A binder for this site has to pair with charged groups and cover nonpolar ones within the same small area. The target, 4a-hydroxytetrahydrobiopterin dehydratase from Thiotrichaceae, presents a helical surface rich in acidic side chains, next to a strand and loops that offer hydrophobic groups and backbone hydrogen bonds. The binder is a nanobody of 116 residues. Every structure and binding outcome described here comes from computation, and none has been measured.

Target sequence, possibly one domain of the protein: MSAENLDQAWKVSKRPANISRSFQFETYDALRQFLDDLADVSEKAGYYPNLNFTRTQVNVSIESDADELGSREYQFAEQTDALLTQQAA

Starting nanobody: QVQLQESGGGLVQAGGSLRLSCAASGNTSSIYEMGWYRQAPGKEREFVAGIIRGLPFSADSVKGRFTISRDNAKNTVYLQMNSLKPEDTAVYYCAAELGRRSDVYWGQGTQVTVSS

Modelled complex:
């Protein structure tokens, strides 16, 4: 996975090495399902992003332990985005 | 059944810190999520922070100031509250959910008062 495959809604920062995206939901139930699914992704990946939310919006922030963002962070972002397709279906 | 006991509340000046604890007892092996809510007088209870199987999350209103953590060996969650503001004044309730979208168990609450 690479930066050019990343959805443009992800905001990239280099200092610190971070990518973040806000996800908007129509209902609290949809937001809760997203959190439940993201917990599954995080546990399987062995990585837990930073999450902050209001009633219907979640900000997901992925930070790199290294000096730069790498394929692991981009893959996690892509797996996070895939959860939107599951909810839309 | 699960029982929850909060502790660590009190009176603190603005800019100060408090650490809340919530100890769970009973059928704790089935706990899916634990978290903190708060309620100021005359207002609805609002979410503060929670943790689902190691995934912590918090309300935007406390971003960068409050940190939730969990000690699985003690079945206890902690809320480290830094840079406290008068608007953080509320009764803080611990909550536990035993399964996805199951009933929520509540503690008795602990008062946090932040003076200006």
């Amino acid at each position: 996975m690479s930066a050019e495959n990343l959805d443009q809604a992800w905001k990239v920062s280099k200092r610190p090495a971070n990518i973040s995206r806000s996800f908007q939901f129509e209902t609290y139930d949809a937001l809760r399902q997203f959190l439940d699914d993201l917990a599954d992704v995080s546990e399987k990946a062995g990585y837990y992003p930073n999450l902050n939310f209001t009633r219907t919006q979640v900000n997901v922030s992925i930070e790199s332990d290294a000096d730069e963002l790498g394929s692991r962070e981009y893959q996690f972002a892509e797996q996070t985005d895939a959860l939107l397709t599951q909810q839309a279906a | 059944q699960v029982q929850l006991q909060e502790s660590g509340g009190g009176l603190v000046q603005a800019g100060g810190s408090l650490r809340l604890s919530c100890a769970a007892s009973g059928n704790t092996s089935s706990i899916y999520e634990m978290g903190w809510y708060r309620q100021a007088p005359g207002k609805e209870r609002e979410f503060v922070a929670g943790i689902i199987r190691g995934l912590p999350f918090s309300a935007d209103s406390v971003k960068g100031r409050f940190t939730i953590s969990r000690d699985n060996a003690k079945n206890t969650v902690y809320l480290q509250m830094n840079s406290l503001k008068p608007e953080d004044t509320a009764v803080y309730y611990c909550a536990a959910e035993l399964g996805r979208r199951s009933d929520v168990y509540w503690g008795q609450g602990t008062q946090v008062t932040v003076s200006s």

Residues are numbered sequentially along each chain, without an antibody numbering scheme. In the starting model, the binder's CDR2 lays I52, L55 and F57 on the target's nonpolar surface, while its S58 and framework residue D60 pair with the backbone of the target strand, L51 to F53. Binder Y32, R53 and R100 meet the acidic helix, and binder E33 and E97 form salt bridges with target R32. Each trial mutates the best design so far, called the parent sequence.

Trial 1 changes Y to F at position 32 in CDR1 and I to R at position 52 in CDR2. Following these mutations, predicted binding is reduced. In the parent, Y32 rests against target D36 and hydrogen bonds to it, and I52 packs against target A39. Phenylalanine lacks the hydroxyl, and arginine brings a long, charged side chain to a nonpolar contact. Either could be costly, but the variant cannot be placed reliably on the target.

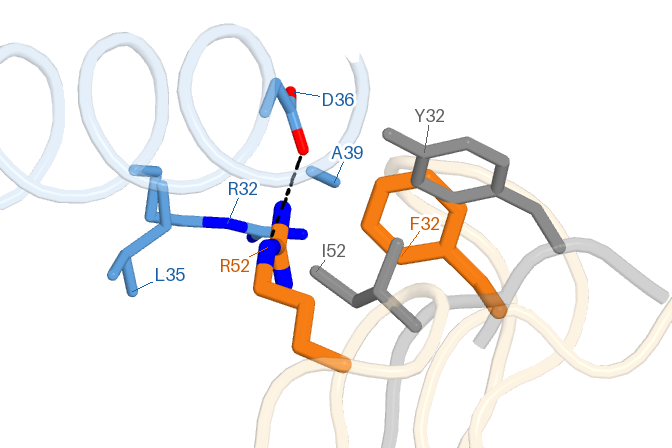
Y to F at position 32 and I to R at position 52 near target R32, L35, D36 and A39, with old side chains gray, new ones orange and target residues blue. Here and below, any dashes link polar atoms that lie close in one sampled model; the description keeps to bonds found in a majority of the models.

Trial 2 changes R to K at position 53 and P to G at position 56, both in CDR2. Swapped into the parent sequence, the pair boosts predicted binding and is carried forward. Lysine keeps the arginine's salt bridges to target D40 and E43 and adds packing against E43, although the backbone hydrogen bond to target Y48 goes, as does the bridge from binder E97 to target R32. Position 56 only grazes the target before and after. A better seated cation or a freer loop might account for the gain, and the trial cannot separate them.

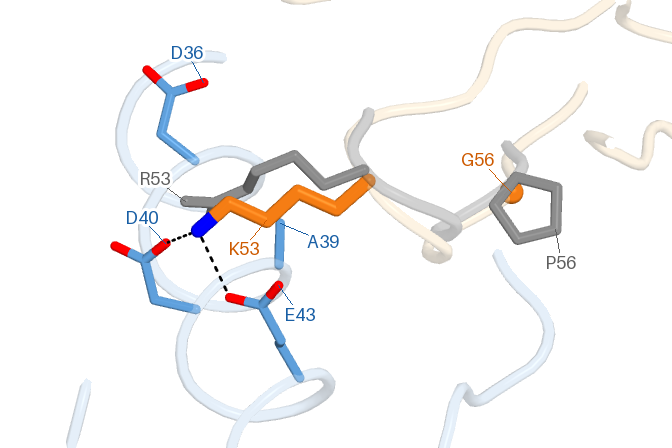
R to K at position 53 and P to G at position 56, with target D36, A39, D40 and E43.

Trial 3 changes L to F at position 55 and F to L at position 57. In this variant, the predicted bond with the target is far weaker than in the parent sequence, and no dependable binding geometry emerges. The parent's L55 nestles among target L38, A39, Y48, P49 and L51, while F57 covers target L35, L51 and F53. The exchange preserves the loop's composition, which suggests that shape matters here as well as hydrophobicity.

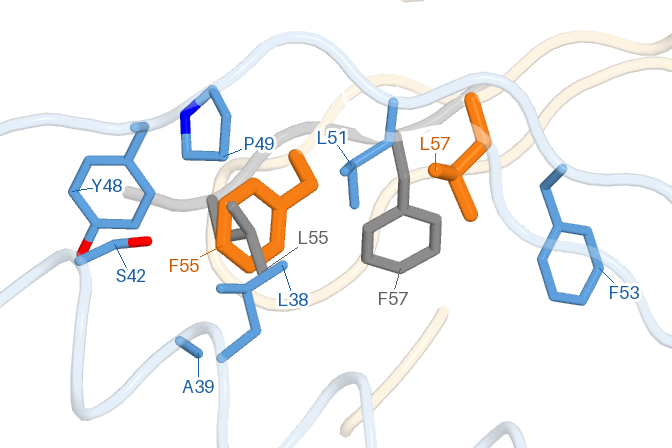
L to F at position 55 and F to L at position 57, with target L38, A39, S42, Y48, P49, L51 and F53.

Trial 4 changes A to Y at position 59 in CDR2. The predicted binding outlook is positive, and the mutation joins the parent sequence. Alanine hardly reaches target N52 and F53, whereas tyrosine packs against target F53 and T54. The ring probably helps by covering surface that a methyl group leaves open.

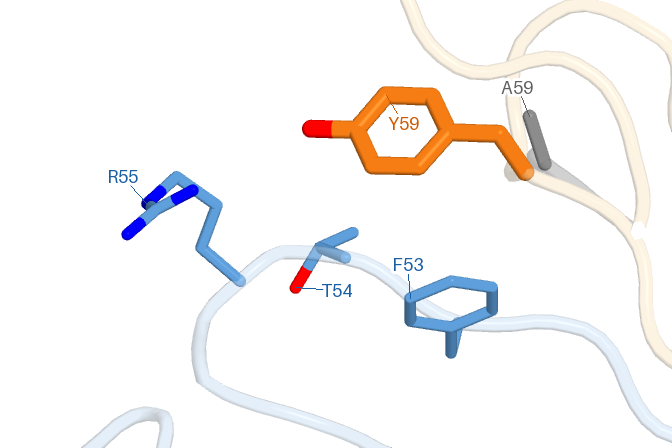
A to Y at position 59, with target F53, T54 and R55.

Trial 5 changes R to G at position 100 in CDR3. Predicted binding stays about where it was, and the parent is retained. The arginine lies against target D36 and forms a salt bridge with it, while glycine makes no lasting contact. An exposed ion pair may yield little once the costs of shedding water and ordering a flexible side chain are paid.

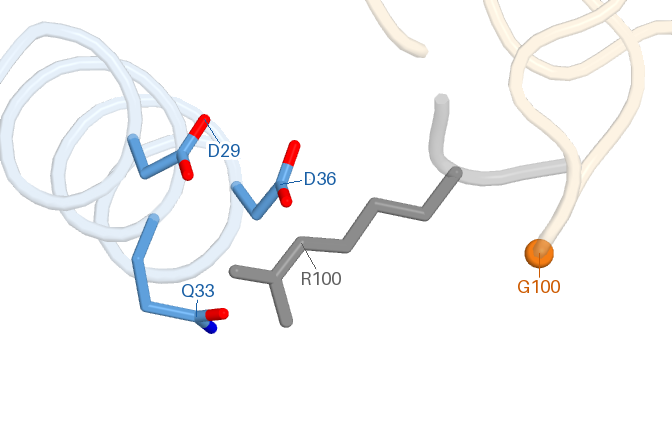
R to G at position 100, with target D29, Q33 and D36.

Trial 6 changes G to N at position 56. Following this mutation, modelled binding is reduced, so glycine stays. Glycine brushes target L51, asparagine brushes P49 and L51, and binder K53 even gains a backbone hydrogen bond to target Y48. These contacts do not explain the loss.

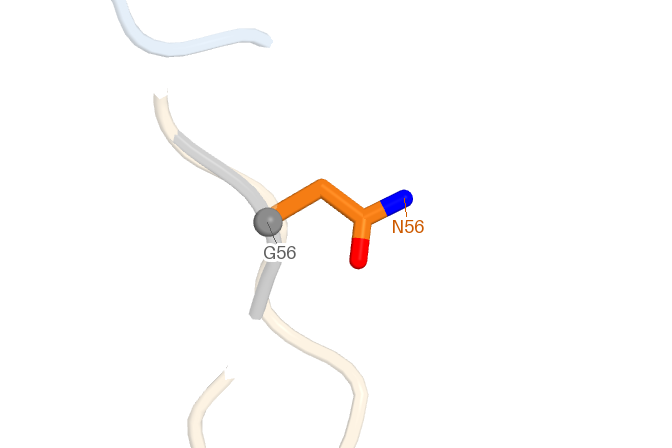
G to N at position 56, with no target residue near enough to be drawn.

Trial 7 changes S to G at position 58 in CDR2. Placed in the parent sequence, the mutation leaves predicted binding essentially unaltered and is not adopted. Serine's hydrogen bond to target N52 disappears, but the backbone pairing with target L51 and F53 survives. The hydroxyl thus appears dispensable.

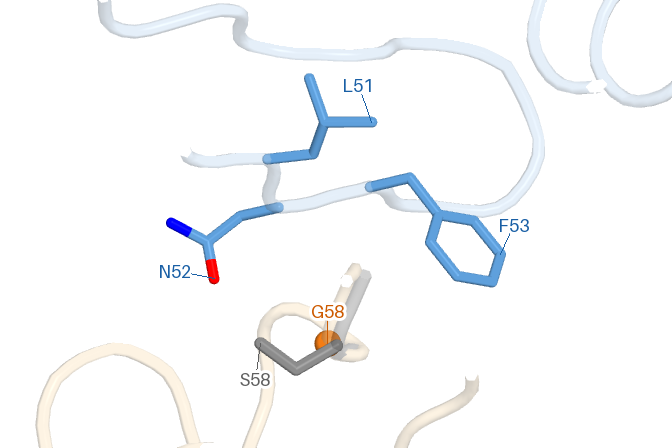
S to G at position 58, with target L51, N52 and F53.

Trial 8 changes I to T at position 52 and L to Q at position 55. In this variant, the bond with the target is predicted to be far weaker than in the parent sequence, and the model finds no convincing placement. Both mutations put polar groups where hydrocarbon met the target, at A39 for I52 and in the hollow running from L38 to L51 for L55. Burying such groups without partners is a plausible penalty, though the share of each mutation is unknown.

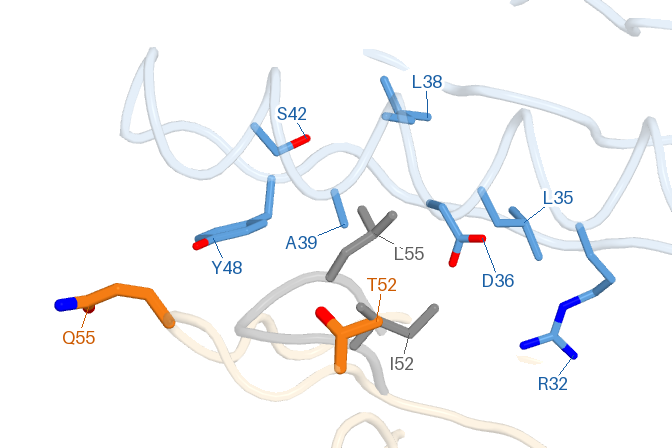
I to T at position 52 and L to Q at position 55, with the variant overlaid on the parent's pose near target R32, L35, D36, L38, A39, S42 and Y48.

Trial 9 changes S to P at position 58. The outlook for predicted binding is favorable, and proline is carried forward. Serine's hydrogen bonds to target L51, N52 and F53 give way to only light contact with those residues, so the contacts do not account for the gain. Proline has no backbone NH to donate, but its ring restricts the chain and may hold this segment in a useful shape.

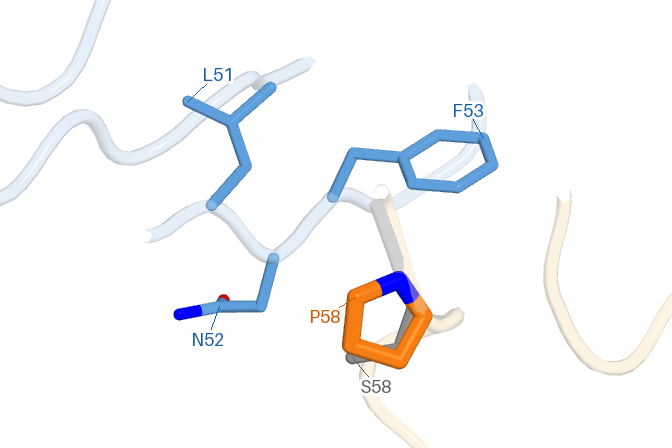
S to P at position 58, with target L51, N52 and F53.

Trial 10 changes G to N at position 54 in CDR2 and Y to E at position 59. Predicted binding goes down, and the parent stands. Position 54 trades a backbone hydrogen bond to target Y48 for packing against it, and glutamate scarcely meets target F53 and T54, which tyrosine covered. Either loss could be responsible.

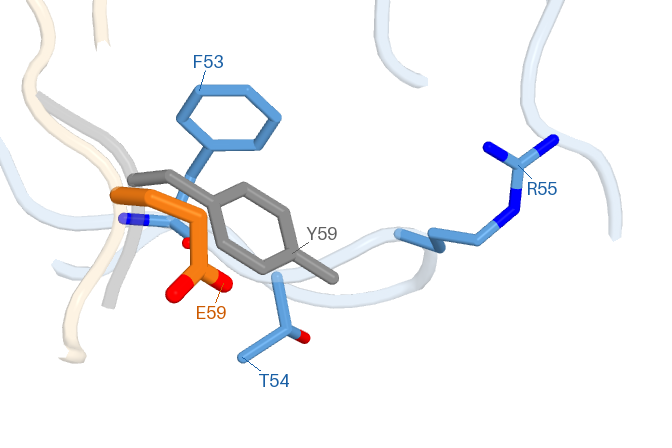
Y to E at position 59, with target F53, T54 and R55.

Trial 11 changes Y to A at position 59 by itself. Following this mutation, predicted binding is sharply reduced. The packing against target F53 and T54 shrinks to a glancing contact with F53. Together with trial 4, this reversal ties the benefit to the tyrosine side chain, which remains in the parent.

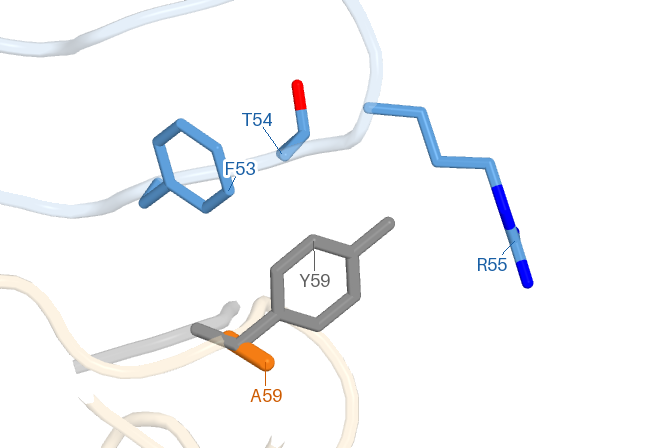
Y to A at position 59, with target F53, T54 and R55.

Trial 12 changes I to V at position 52 and G to R at position 54. Introduced into the parent sequence, the pair impairs modelled binding and is dropped. Valine still packs against target A39. Arginine lies against target Y48 in place of glycine's backbone hydrogen bond, and binder K53 loses its salt bridge to target E43. A side chain at 54 may disturb the loop, consistent with trial 10, but both trials include a second mutation.

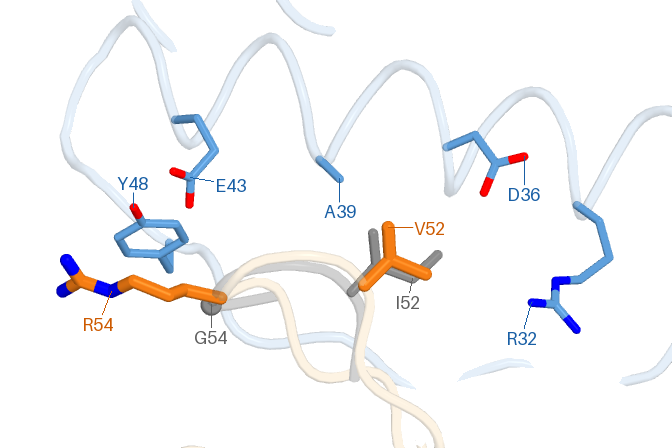
I to V at position 52 and G to R at position 54, with target R32, D36, A39, E43 and Y48.

Trial 13 changes L to I at position 55. In this variant, the predicted bond with the target is far weaker than in the parent sequence. The nanobody adopts a different pose, with isoleucine against target E63 and away from the hollow that leucine fills. The two residues are isomers, but isoleucine branches closer to the backbone. The hollow therefore seems to demand leucine's shape, which also fits trials 3 and 8.

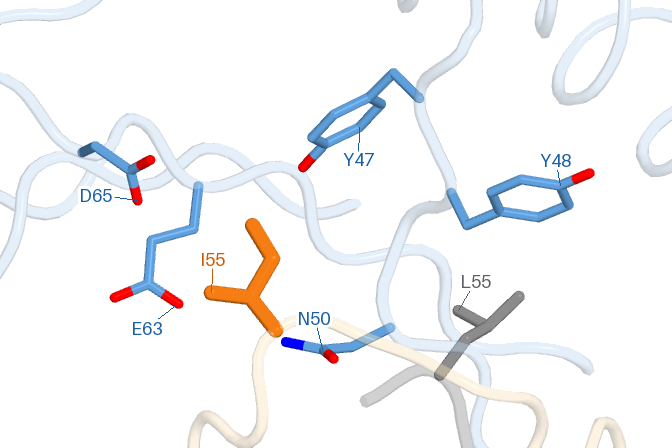
L to I at position 55, with the parent overlaid on the variant's pose near target Y47, Y48, N50, E63 and D65.

Trial 14 changes Y to R at position 32. The computed binding outlook is positive, and arginine enters the parent sequence. Where tyrosine packed on target D36 and hydrogen bonded to it, arginine forms salt bridges with D36 and D40 and a hydrogen bond to the D36 backbone. Binder I52 also gains contact with D36. These acids lie a helical turn apart, and the broad, positive guanidinium group appears well suited to spanning them.

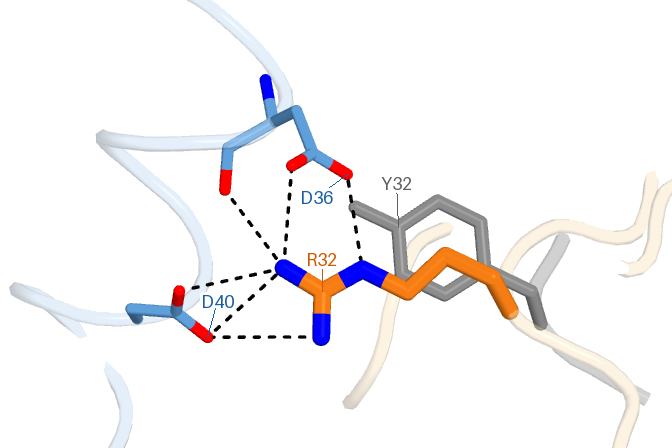
Y to R at position 32, with target D36 and D40.

Trial 15 changes G to K at position 56 and F to I at position 57. Predicted binding goes up, and both mutations are kept. Lysine, like glycine, only skims target L51, and isoleucine covers the same target L35, L51 and F53 as phenylalanine. Nearby, binder I52 shifts from target D36 to L35, the backbone hydrogen bond to target Y48 passes from binder G54 to K53, and binder E33 comes close to the like charge of D36. The loop may settle more snugly, but neither mutation can be credited alone.

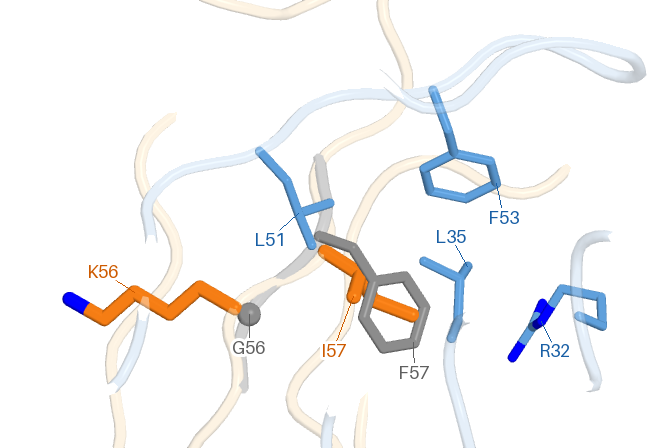
G to K at position 56 and F to I at position 57, with target R32, L35, L51 and F53.

Trial 16 changes R to K at position 32 and Y to A at position 59. Following these mutations, predicted binding is greatly reduced, and the parent is kept. Lysine makes no persistent contact where arginine held target D36 and D40. Alanine gives up tyrosine's packing on target F53 and T54 and its hydrogen bond to the backbone of target R55. Elsewhere, binder K53 loses its hydrogen bond to target Y48, binder R100 moves from target D37 and D40 to Q33, and binder E97 regains target R32. Since removing the tyrosine was already very costly in trial 11, the lysine's share is uncertain.

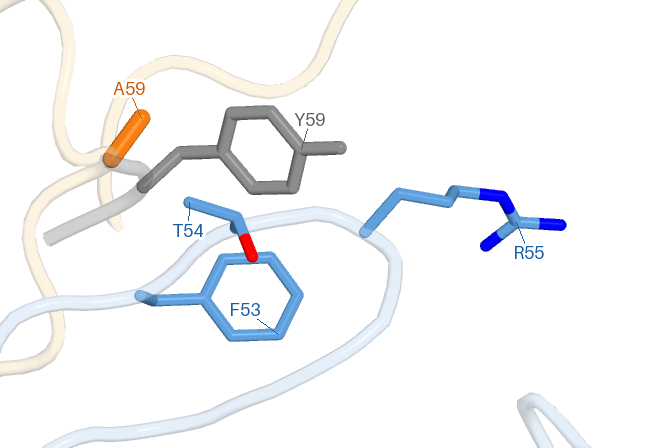
Y to A at position 59, with target F53, T54 and R55.

The best design is that of trial 15, which differs from the start by R32, K53, K56, I57, P58 and Y59. Its interface is modelled with confidence, and its predicted binding is far better than that of the starting nanobody.

Final sequence: QVQLQESGGGLVQAGGSLRLSCAASGNTSSIREMGWYRQAPGKEREFVAGIIKGLKIPYDSVKGRFTISRDNAKNTVYLQMNSLKPEDTAVYYCAAELGRRSDVYWGQGTQVTVSS

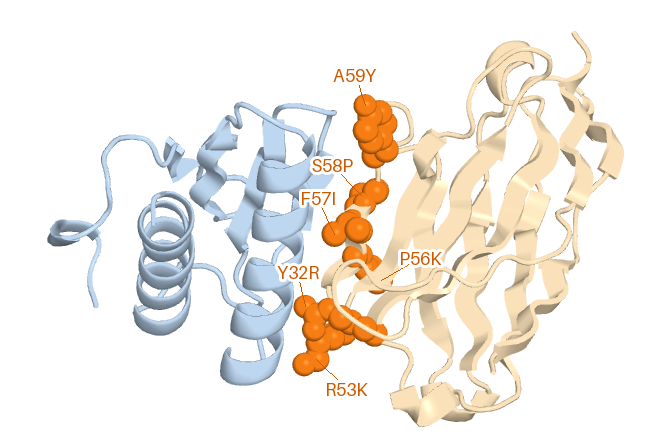
The whole final complex, with the target pale blue, the binder pale orange and side chains that differ from the start as orange spheres.

The predictions favor a binder that carries most of its interface on CDR2, with closely fitted nonpolar side chains. These are leucine at 55 in the hollow formed by target L38, A39, Y48, P49 and L51, isoleucine at 52 against L35 and A39, and isoleucine or phenylalanine at 57 over L35, L51 and F53. Along the target strand they favor proline at 58 and tyrosine at 59, the latter covering target F53 and T54. The acidic helix is best met by positive charge, with arginine at 32 reaching D36 and D40 and lysine at 53 reaching D40 and E43. The arginine at 100 seemed to add little where it was tested.

The clearest things to avoid, by these predictions, are replacing leucine at 55, even with its isomer, and shrinking position 59 to alanine. Asparagine at 56 is also disfavored, although lysine is accommodated there alongside isoleucine at 57. Polar residues at 52 and replacements for glycine at 54 call for caution, with the reservation that each was tried only together with another mutation.